# Designing a minibinder for a bacterial nucleotidyltransferase domain protein

The target is a nucleotidyltransferase domain protein from bacteria.

Target sequence: MNRLEELNQELSRILDVLVNSYHPEKIILFGSLVNGHVHAFSDIDLIVVKESDKNFYERLEEVVLLTMPNVGTDILVYTPDEFEVIKGRLFFEKEVLEKGKVIYSVH

Starting binder sequence: DDEDEERLKRFYEAFAELKRLKREFRRRGDTEENRKKLVEELIEIIRKYDLPIDEDEVRALEGYNIKVILLMVISAAKGAAFYNI

In silico complex, binder last:
């Protein structure tokens, strides 16, 4: 199985777990998997939007333990309010909003 | 903006170090000794690049396996870049 196939298979599994067990409002894929420039050490990069009373580290821990990724995976969880703020940041706008792909949304 | 480019370069250098550490530790067994060494090396990177990541939070990760430790710290570093740039 090549790296692209491995990442897509793992992405599908992680999505199923998040949608069915965590119930986020939105998931955005960004990074190399979206651009198609996948190589041996490429990662899955996800933004998850989910209302939560937990802090940044606690949300990260929660989704990591829930999904237990088998490949290199970066998952960042923002509340809707945090997401509205981070949308104005230069690096986030360029790498996530402009280049990324919404792969799940409840709306 | 030249200030944004300089901050971005600093974070990319940190990401390169973290990726190097990930490659090194993916070949090691998931032992208590290797988890402790990984945590200490991650803290050295945090200090070297002045990353806004809480060292006590990183030390608390020692109880997880190596893959989880790396994922948590690398994700936190990426989040710090998004927040600061």
């Amino acid at each position: 199985m090549n790296r692209l196939e491995e990442l897509n298979q793992e992405l599908s599994r992680i999505l199923d777990v998040l949608v069915n067990s965590y119930h986020p409002e939105k998931i955005i894929l960004f990074g190399s998997l979206v651009n198609g420039h996948v190589h041996a050490f490429s990662d899955i990069d996800l933004i998850v939007v989910k209302e939560s009373d937990k802090n940044f580290y606690e949300r990260l821990e929660e989704v990591v333990l829930l999904t237990m990724p088998n490949v290199g995976t970066d998952i960042l969880v923002y509340t809707p309010d945090e997401f509205e703020v981070i949308k104005g940041r230069l690096f986030f706008e360029k790498e996530v909003l402009e280049k990324g792909k919404v792969i799940y949304s409840v709306h | 903006d030249d200030e944004d480019e300089e901050r971005l370069k600093r974070f990319y250098e940190a990401f390169a170090e973290l990726k190097r550490l990930k490659r090194e530790f993916r070949r090691r067994g998931d032992t208590e000794e290797n988890r402790k060494k990984l945590v200490e090396e991650l803290i050295e990177i945090i200090r070297k690049y002045d990353l806004p990541i809480d060292e006590d939070e990183v030390r608390a990760l020692e109880g997880y396996n190596i893959k989880v430790i790396l994922l948590m710290v690398i994700s936190a570093a990426k989040g710090a870049a998004f927040y600061n740039i």

All structures and outcomes here are computed predictions, not laboratory measurements.

## 1. Candidate S75Q

What happens when S75, in the binder's fourth helix, becomes glutamine?

Prediction: S75Q brings a large predicted loss of binding, and the starting design remains the incumbent, the best design so far. The serine rests against target L60 and hydrogen-bonds to the backbone of target I75. Glutamine keeps both interactions and also presses against target D74, I75 and L76. The extra contact does not help, which suggests that a long polar side chain is hard to accommodate this close to the target's strand.

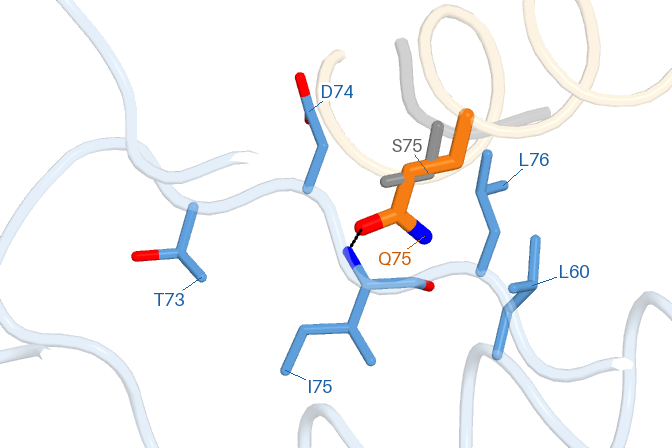
S75Q beside target L60, D74, I75 and L76, with the old side chain in gray, the new one in orange and the target's residues in blue. Each close-up shows one of several predicted models, with close polar atoms joined by dashes; the discussion ignores those that don't recur across predictions.

## 2. Candidate I85D

How does the binder fare with aspartate in place of its last residue, I85?

Prediction: With I85D, predicted binding is greatly reduced, so the substitution is dropped. Isoleucine lies against target F91, while its backbone hydrogen-bonds to that of target L90. Aspartate gives up both and touches target R89 instead, without forming a salt bridge. A short, charged side chain is probably a poor replacement for hydrocarbon next to an aromatic ring.

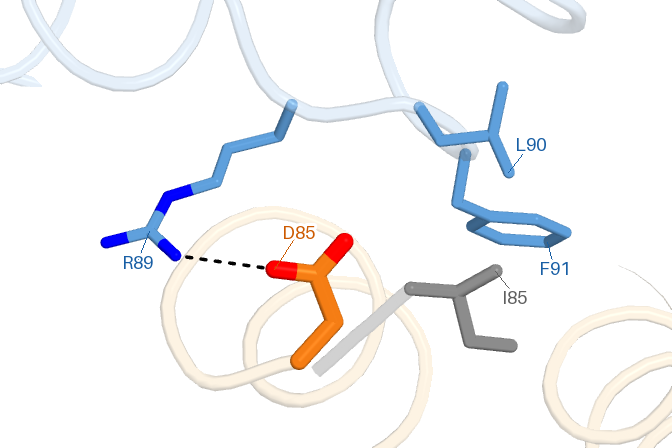
I85D shown with target R89, L90 and F91.

## 3. Candidate Y83A

What follows from exchanging Y83, near the end of the binder's fourth helix, for alanine?

Prediction: Y83A improves predicted binding, and this candidate becomes the incumbent. The tyrosine leans on target I86, and its backbone hydrogen-bonds to target R89. Alanine loses the I86 contact but retains the hydrogen bond, which needs no particular side chain. The contacts alone do not explain the gain. Alanine's strong preference for helices may contribute, or the ring may have been an awkward fit.

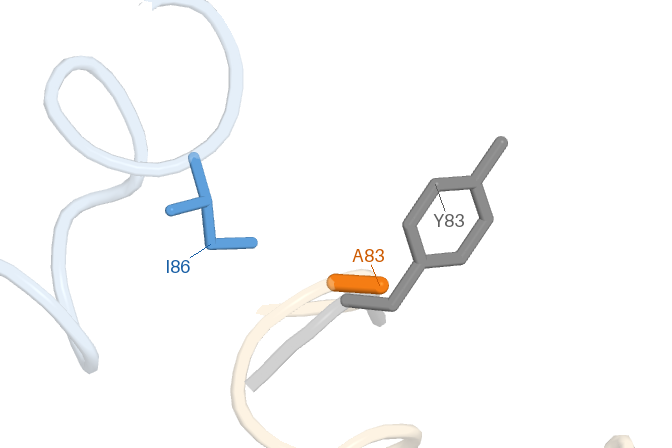
Y83A shown with target I86.

## 4. Candidate K78N

How does asparagine compare with K78 in the binder's fourth helix?

Prediction: K78N is a predicted loss, and the lysine stays. Its long, positively charged side chain forms salt bridges with target D45 and D74 and lies along D74. Asparagine, shorter and neutral, only grazes target D74 and L76. The likely cost is that these acidic target residues are left without their positive partner.

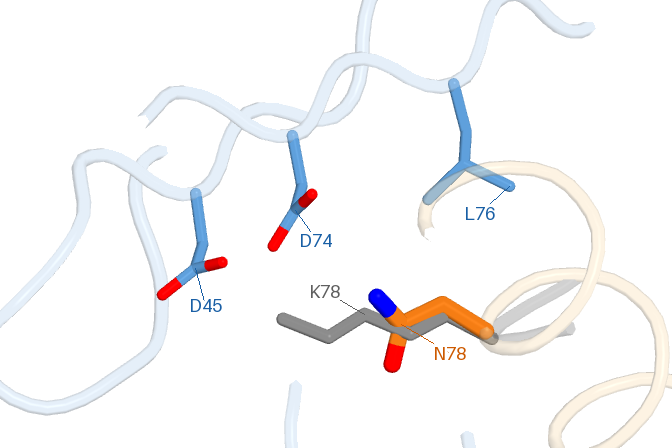
K78N near target D45, D74 and L76.

## 5. Candidate S75M

What does methionine do in place of binder S75?

Prediction: Predicted binding is reduced by S75M, so the incumbent stands. Methionine keeps the serine's contact with target L60 and spreads onto target V64, D74 and I75, but it lacks the hydrogen bond to the I75 backbone. Its neighbours also adjust: binder L71 leaves target T73, and binder K78 trades its packing against target D74 for F30 and L76. The added hydrophobic contact apparently cannot offset the bulk and the missing bond, although the loss is milder than with glutamine.

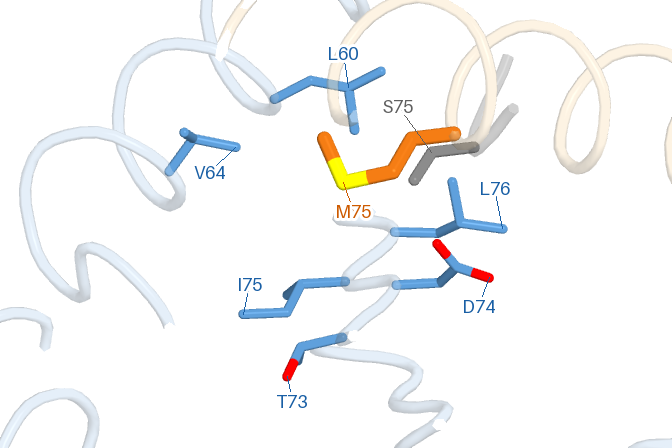
S75M among target L60, V64 and T73 through L76.

## 6. Candidate A81I

What is the effect of isoleucine at A81, in the binder's fourth helix?

Prediction: A81I reduces predicted binding and is not kept. Both alanine and isoleucine sit against target F91, and the larger residue finds no new partner, so the contacts offer no clear cause. Isoleucine branches close to the backbone and may crowd the ring or suit this helix less well.

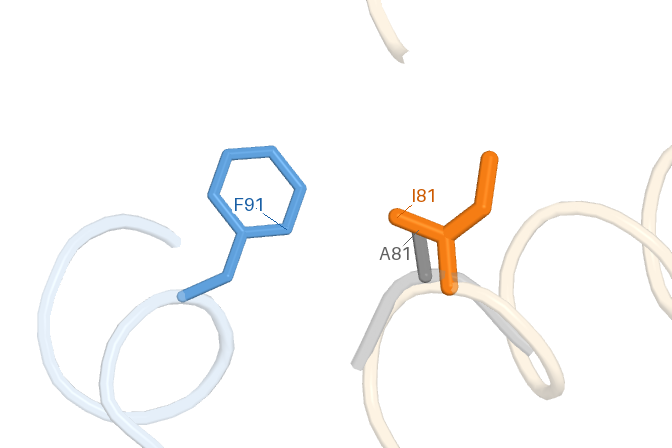
A81I next to target F91.

## 7. Candidate I85E

How does the design respond when the binder's terminal I85 becomes glutamate?

Prediction: The result of I85E is a large predicted loss, and isoleucine is retained. In the incumbent it touches target F91, whereas glutamate makes no lasting contact with the target. Glutamate is longer than aspartate yet also fares badly, consistent with a carboxylate preferring water to this nonpolar surface.

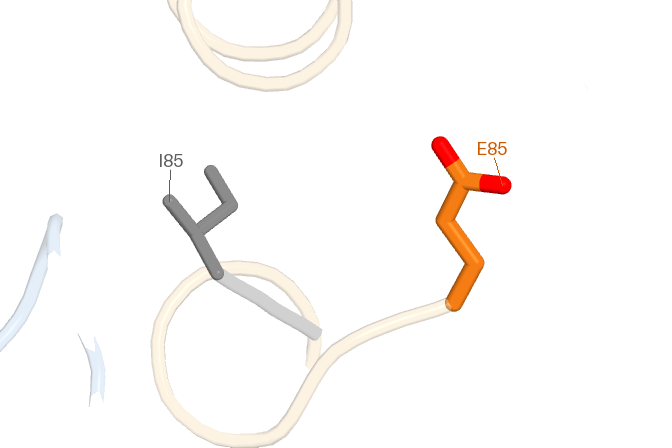
I85E with the old binder laid onto the new pose, where no target residue is near enough to be drawn.

## 8. Candidate I85Q

What if binder I85 becomes glutamine instead?

Prediction: I85Q sharply reduces predicted binding, leaving the incumbent in place. Glutamine still meets target F91, as isoleucine does, and binder Y64 gains a contact with target L65. Since glutamine is neutral, negative charge cannot be the whole problem at position 85. A better inference is that the site favors a nonpolar side chain, and that simply reaching F91 is not enough.

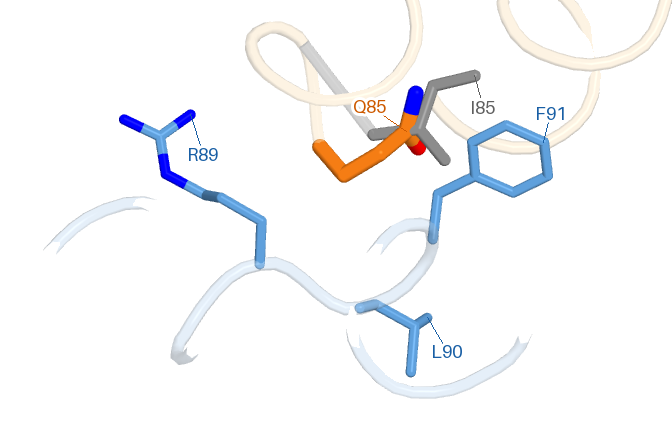
I85Q alongside target R89, L90 and F91.

## 9. Candidate S75D

How does aspartate perform in place of binder S75?

Prediction: Predicted binding is greatly reduced with S75D, and the serine stays. Aspartate touches target L60, D74 and L76 but loses the serine's hydrogen bond to the backbone of target I75. It also puts a negative charge beside target D74, so repulsion probably adds to the cost of burying a carboxylate. Elsewhere, binder M72 picks up target Y57, while binder L71 loses target T73.

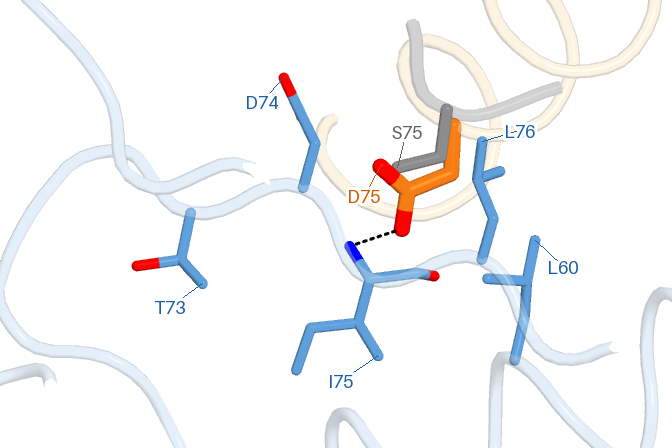
S75D with target L60 and T73 through L76.

## 10. Candidate E57A

What comes of replacing E57, in the binder's third helix, with alanine?

Prediction: E57A leaves predicted binding essentially unchanged and is not carried forward. Glutamate rests against target Y57, while alanine has no persistent partner on the target. That side-chain contact therefore seems to contribute little.

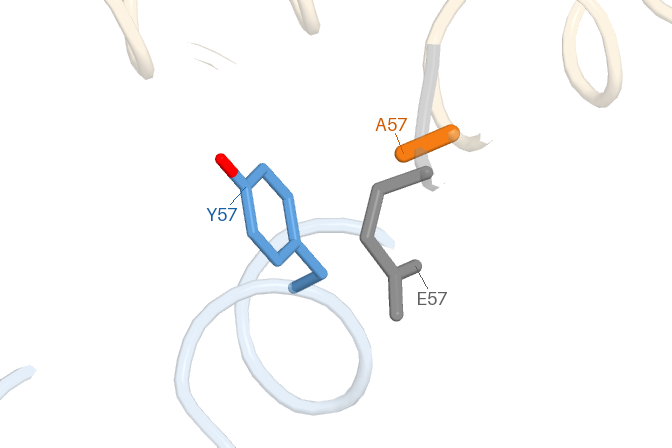
Binder substitution E57A shown with target Y57.

## 11. Candidate R26L

Where does leucine in place of R26, in the binder's first helix, leave the design?

Prediction: R26L yields no clear predicted gain or loss, so the incumbent holds. Arginine only brushes target F41, and leucine makes no stable contact. The position appears too peripheral for this change in charge and shape to matter.

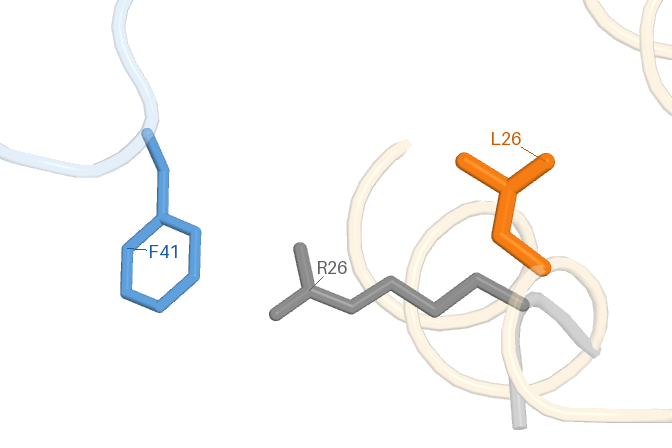
R26L shown with target F41.

## 12. Candidate S75F

What does phenylalanine do at binder position 75?

Prediction: S75F gives a predicted loss and is set aside. The ring contacts target L60, V64, T73, D74 and I75, but the serine's hydrogen bond to the I75 backbone is gone. Other contacts shift too: binder K19 replaces K22 in the salt bridge to target D43, binder K67 touches target M68 and bonds to its backbone, and binder L71 leaves target T73.

Serine has now outperformed glutamine, methionine, aspartate and phenylalanine. This suggests a tight, partly nonpolar site that suits a small hydroxyl and penalizes larger residues, especially polar or charged ones.

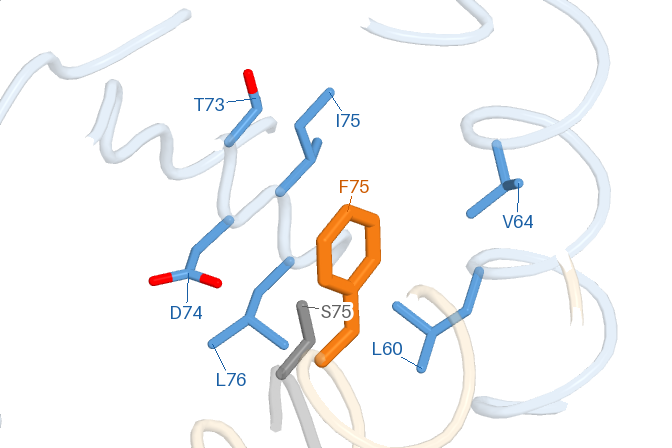
S75F among target L60, V64 and T73 through L76.

## 13. Candidate D4Y

What changes when D4, early in the binder's first helix, becomes tyrosine?

Prediction: D4Y delivers a predicted gain, making D4Y/Y83A the incumbent. Aspartate has no consistent contact with the target, whereas tyrosine reaches target L90. The ring plausibly extends the binder's coverage of the hydrophobic patch around target L90 and F91. The gain comes even though binder R7 now lies near the similarly charged target R89.

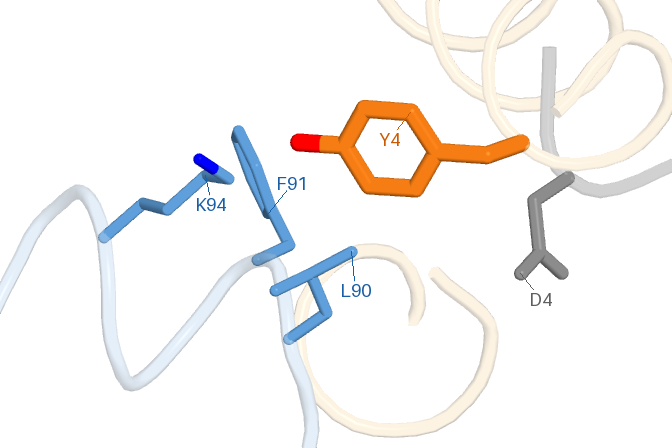
D4Y with target L90, F91 and K94.

## 14. Candidate M72I

How does isoleucine compare with M72 in the binder's fourth helix?

Prediction: Predicted binding is improved by M72I, and the incumbent becomes D4Y/M72I/Y83A. Methionine lies against target L60 and E61. Isoleucine keeps those contacts and adds V64 on the same target helix. Its branched shape may fit this surface more closely, and it has less flexibility to give up on binding. Isoleucine brought a loss at binder position 81, so the value of a residue depends on its surroundings.

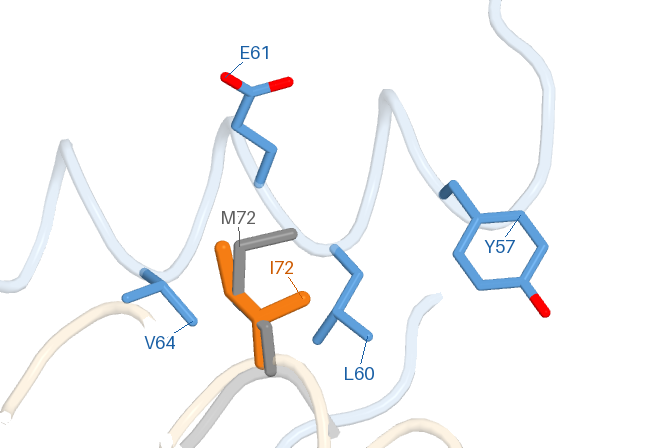
M72I beside target Y57, L60, E61 and V64.

## 15. Candidate E57V

What results from putting valine at binder E57?

Prediction: With E57V, predicted binding is about the same, and glutamate is retained. Valine touches target Y57, as glutamate does. Together with the alanine result, this suggests that neither the charge nor the side-chain packing at binder position 57 matters much.

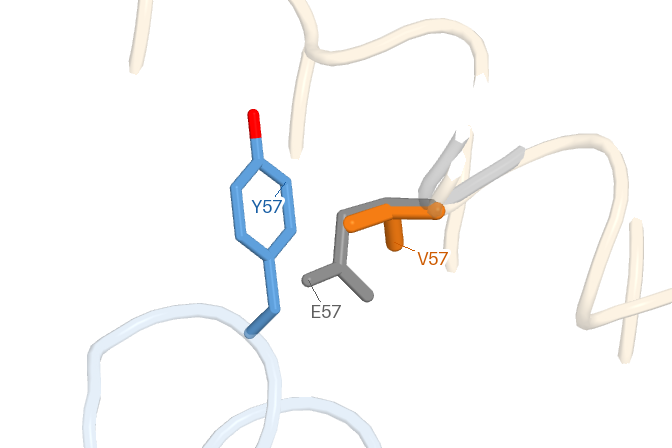
Binder substitution E57V next to target Y57.

## 16. Candidate Y64H

How does histidine fare at Y64, in the loop before the binder's fourth helix?

Prediction: Y64H makes little difference to predicted binding, so the incumbent keeps its tyrosine. Both residues hydrogen-bond to target E61 and lie against target E61 and L65. Each offers a flat ring with a hydrogen-bond donor, which probably lets them do the same job.

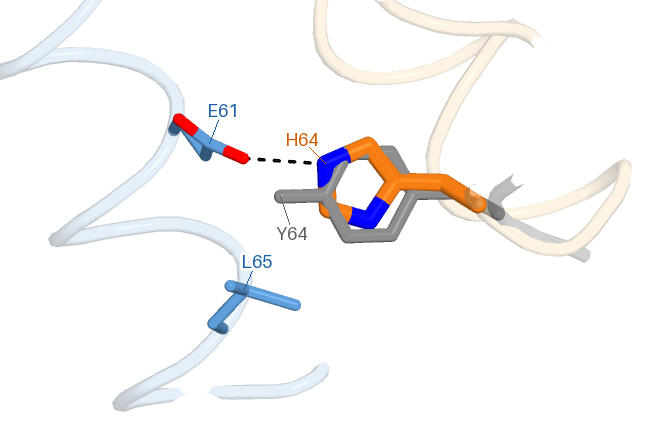
Y64H with target E61 and L65.

## 17. Candidate F11Y

What happens when F11, in the binder's first helix, becomes tyrosine?

Prediction: Predicted binding is effectively unchanged by F11Y, which is not adopted. Phenylalanine touches target F91. Tyrosine does not hold that contact, but binder Y12 moves against F91 and may compensate. Binder K19 also loses its salt bridge to target D43, and binder K78 its packing against target D74, with no evident net cost.

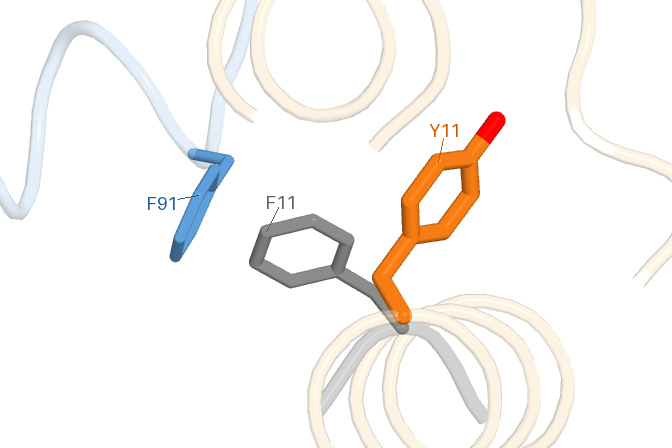
F11Y shown with target F91.

## 18. Candidate Y12K

What is the effect of lysine at the neighbouring binder residue, Y12?

Prediction: Y12K leaves predicted binding roughly level, and the incumbent stays. Tyrosine only skims target F91, and lysine finds no regular partner. Binder R23 gains contact with target F41, while binder F11 leaves target F91, binder K19 loses its bridge to target D43, and binder K78 stops packing against target D74. These shifts may be minor or may offset one another.

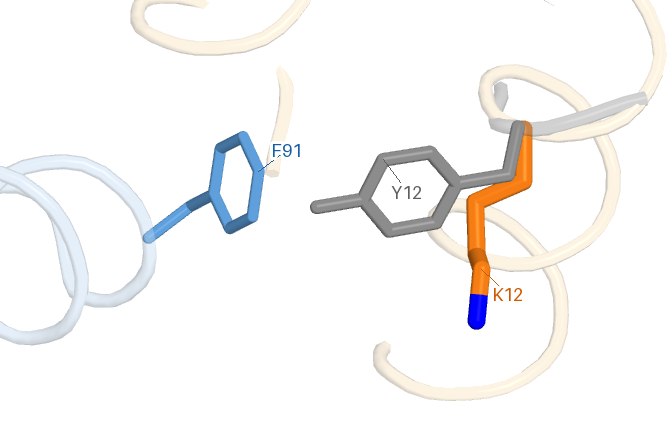
Y12K shown with target F91.

## 19. Candidate I85L

How does leucine serve in place of the binder's terminal I85?

Prediction: I85L produces no appreciable change in predicted binding, so isoleucine remains. Leucine preserves the contact with target F91, although binder Y4 loses target F91 and K94, and binder F11 also loses F91. Leucine is tolerated where aspartate, glutamate and glutamine are not, supporting the inference that hydrophobic character matters more here than exact shape.

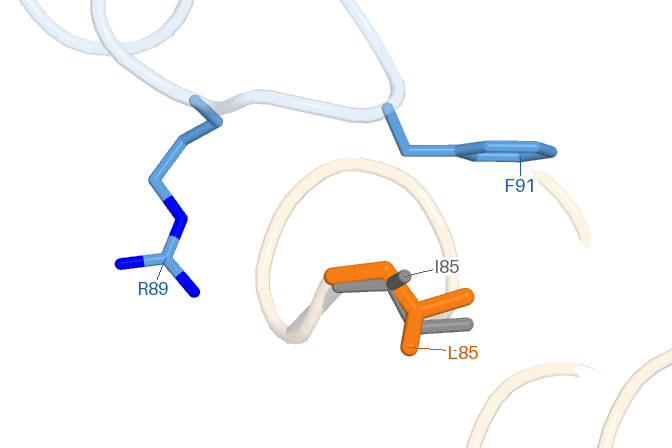
I85L beside target R89 and F91.

## The final design and what the predictions favor

The best design overall carries D4Y/M72I/Y83A, and its predicted binding is greatly improved over the start, with a confidently modelled interface.

Final binder sequence: DDEYEERLKRFYEAFAELKRLKREFRRRGDTEENRKKLVEELIEIIRKYDLPIDEDEVRALEGYNIKVILLIVISAAKGAAFANI

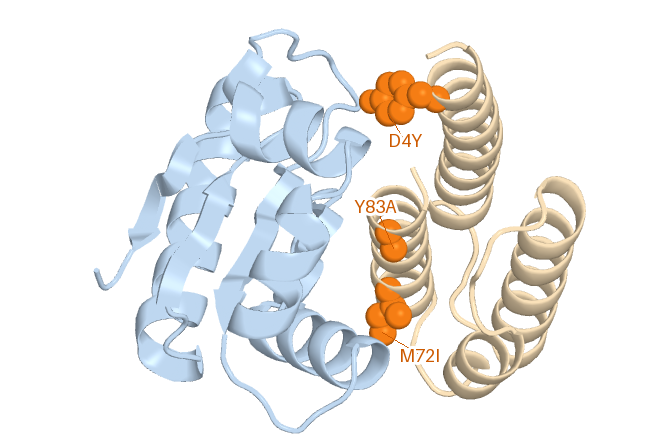
The whole final complex, with the target in pale blue, the binder in pale orange and the side chains of D4Y/M72I/Y83A as orange spheres.

The predictions favor an interface carried mainly by the binder's fourth helix. Its nonpolar V68, L71 and I72 cover the target surface around L60, V64 and L65, with isoleucine preferred to methionine at binder position 72. Position 75 does best with a small serine that bonds to the backbone of target I75, and position 78 with a lysine that pairs with target D45 and D74. Binder F82 sits among target F30, L76, I86, F91, F92 and V96. Its importance, like that of binder V68 and L71, is inferred from contacts alone, since these residues were never varied.

Around target L90 and F91, the predictions favor tyrosine at binder position 4, isoleucine or leucine at 85, and alanine at 81 and 83. Tyrosine and histidine serve about equally at binder position 64, opposite target E61, and binder positions 11, 12, 26 and 57 tolerate the substitutions tried.

The binder changes to avoid are larger or acidic residues at 75, loss of the long positive side chain at 78, branched bulk at 81, and polar or acidic residues at 85. Against this target, predicted binding depends more on a side chain's fit and chemistry than on how many residues it touches.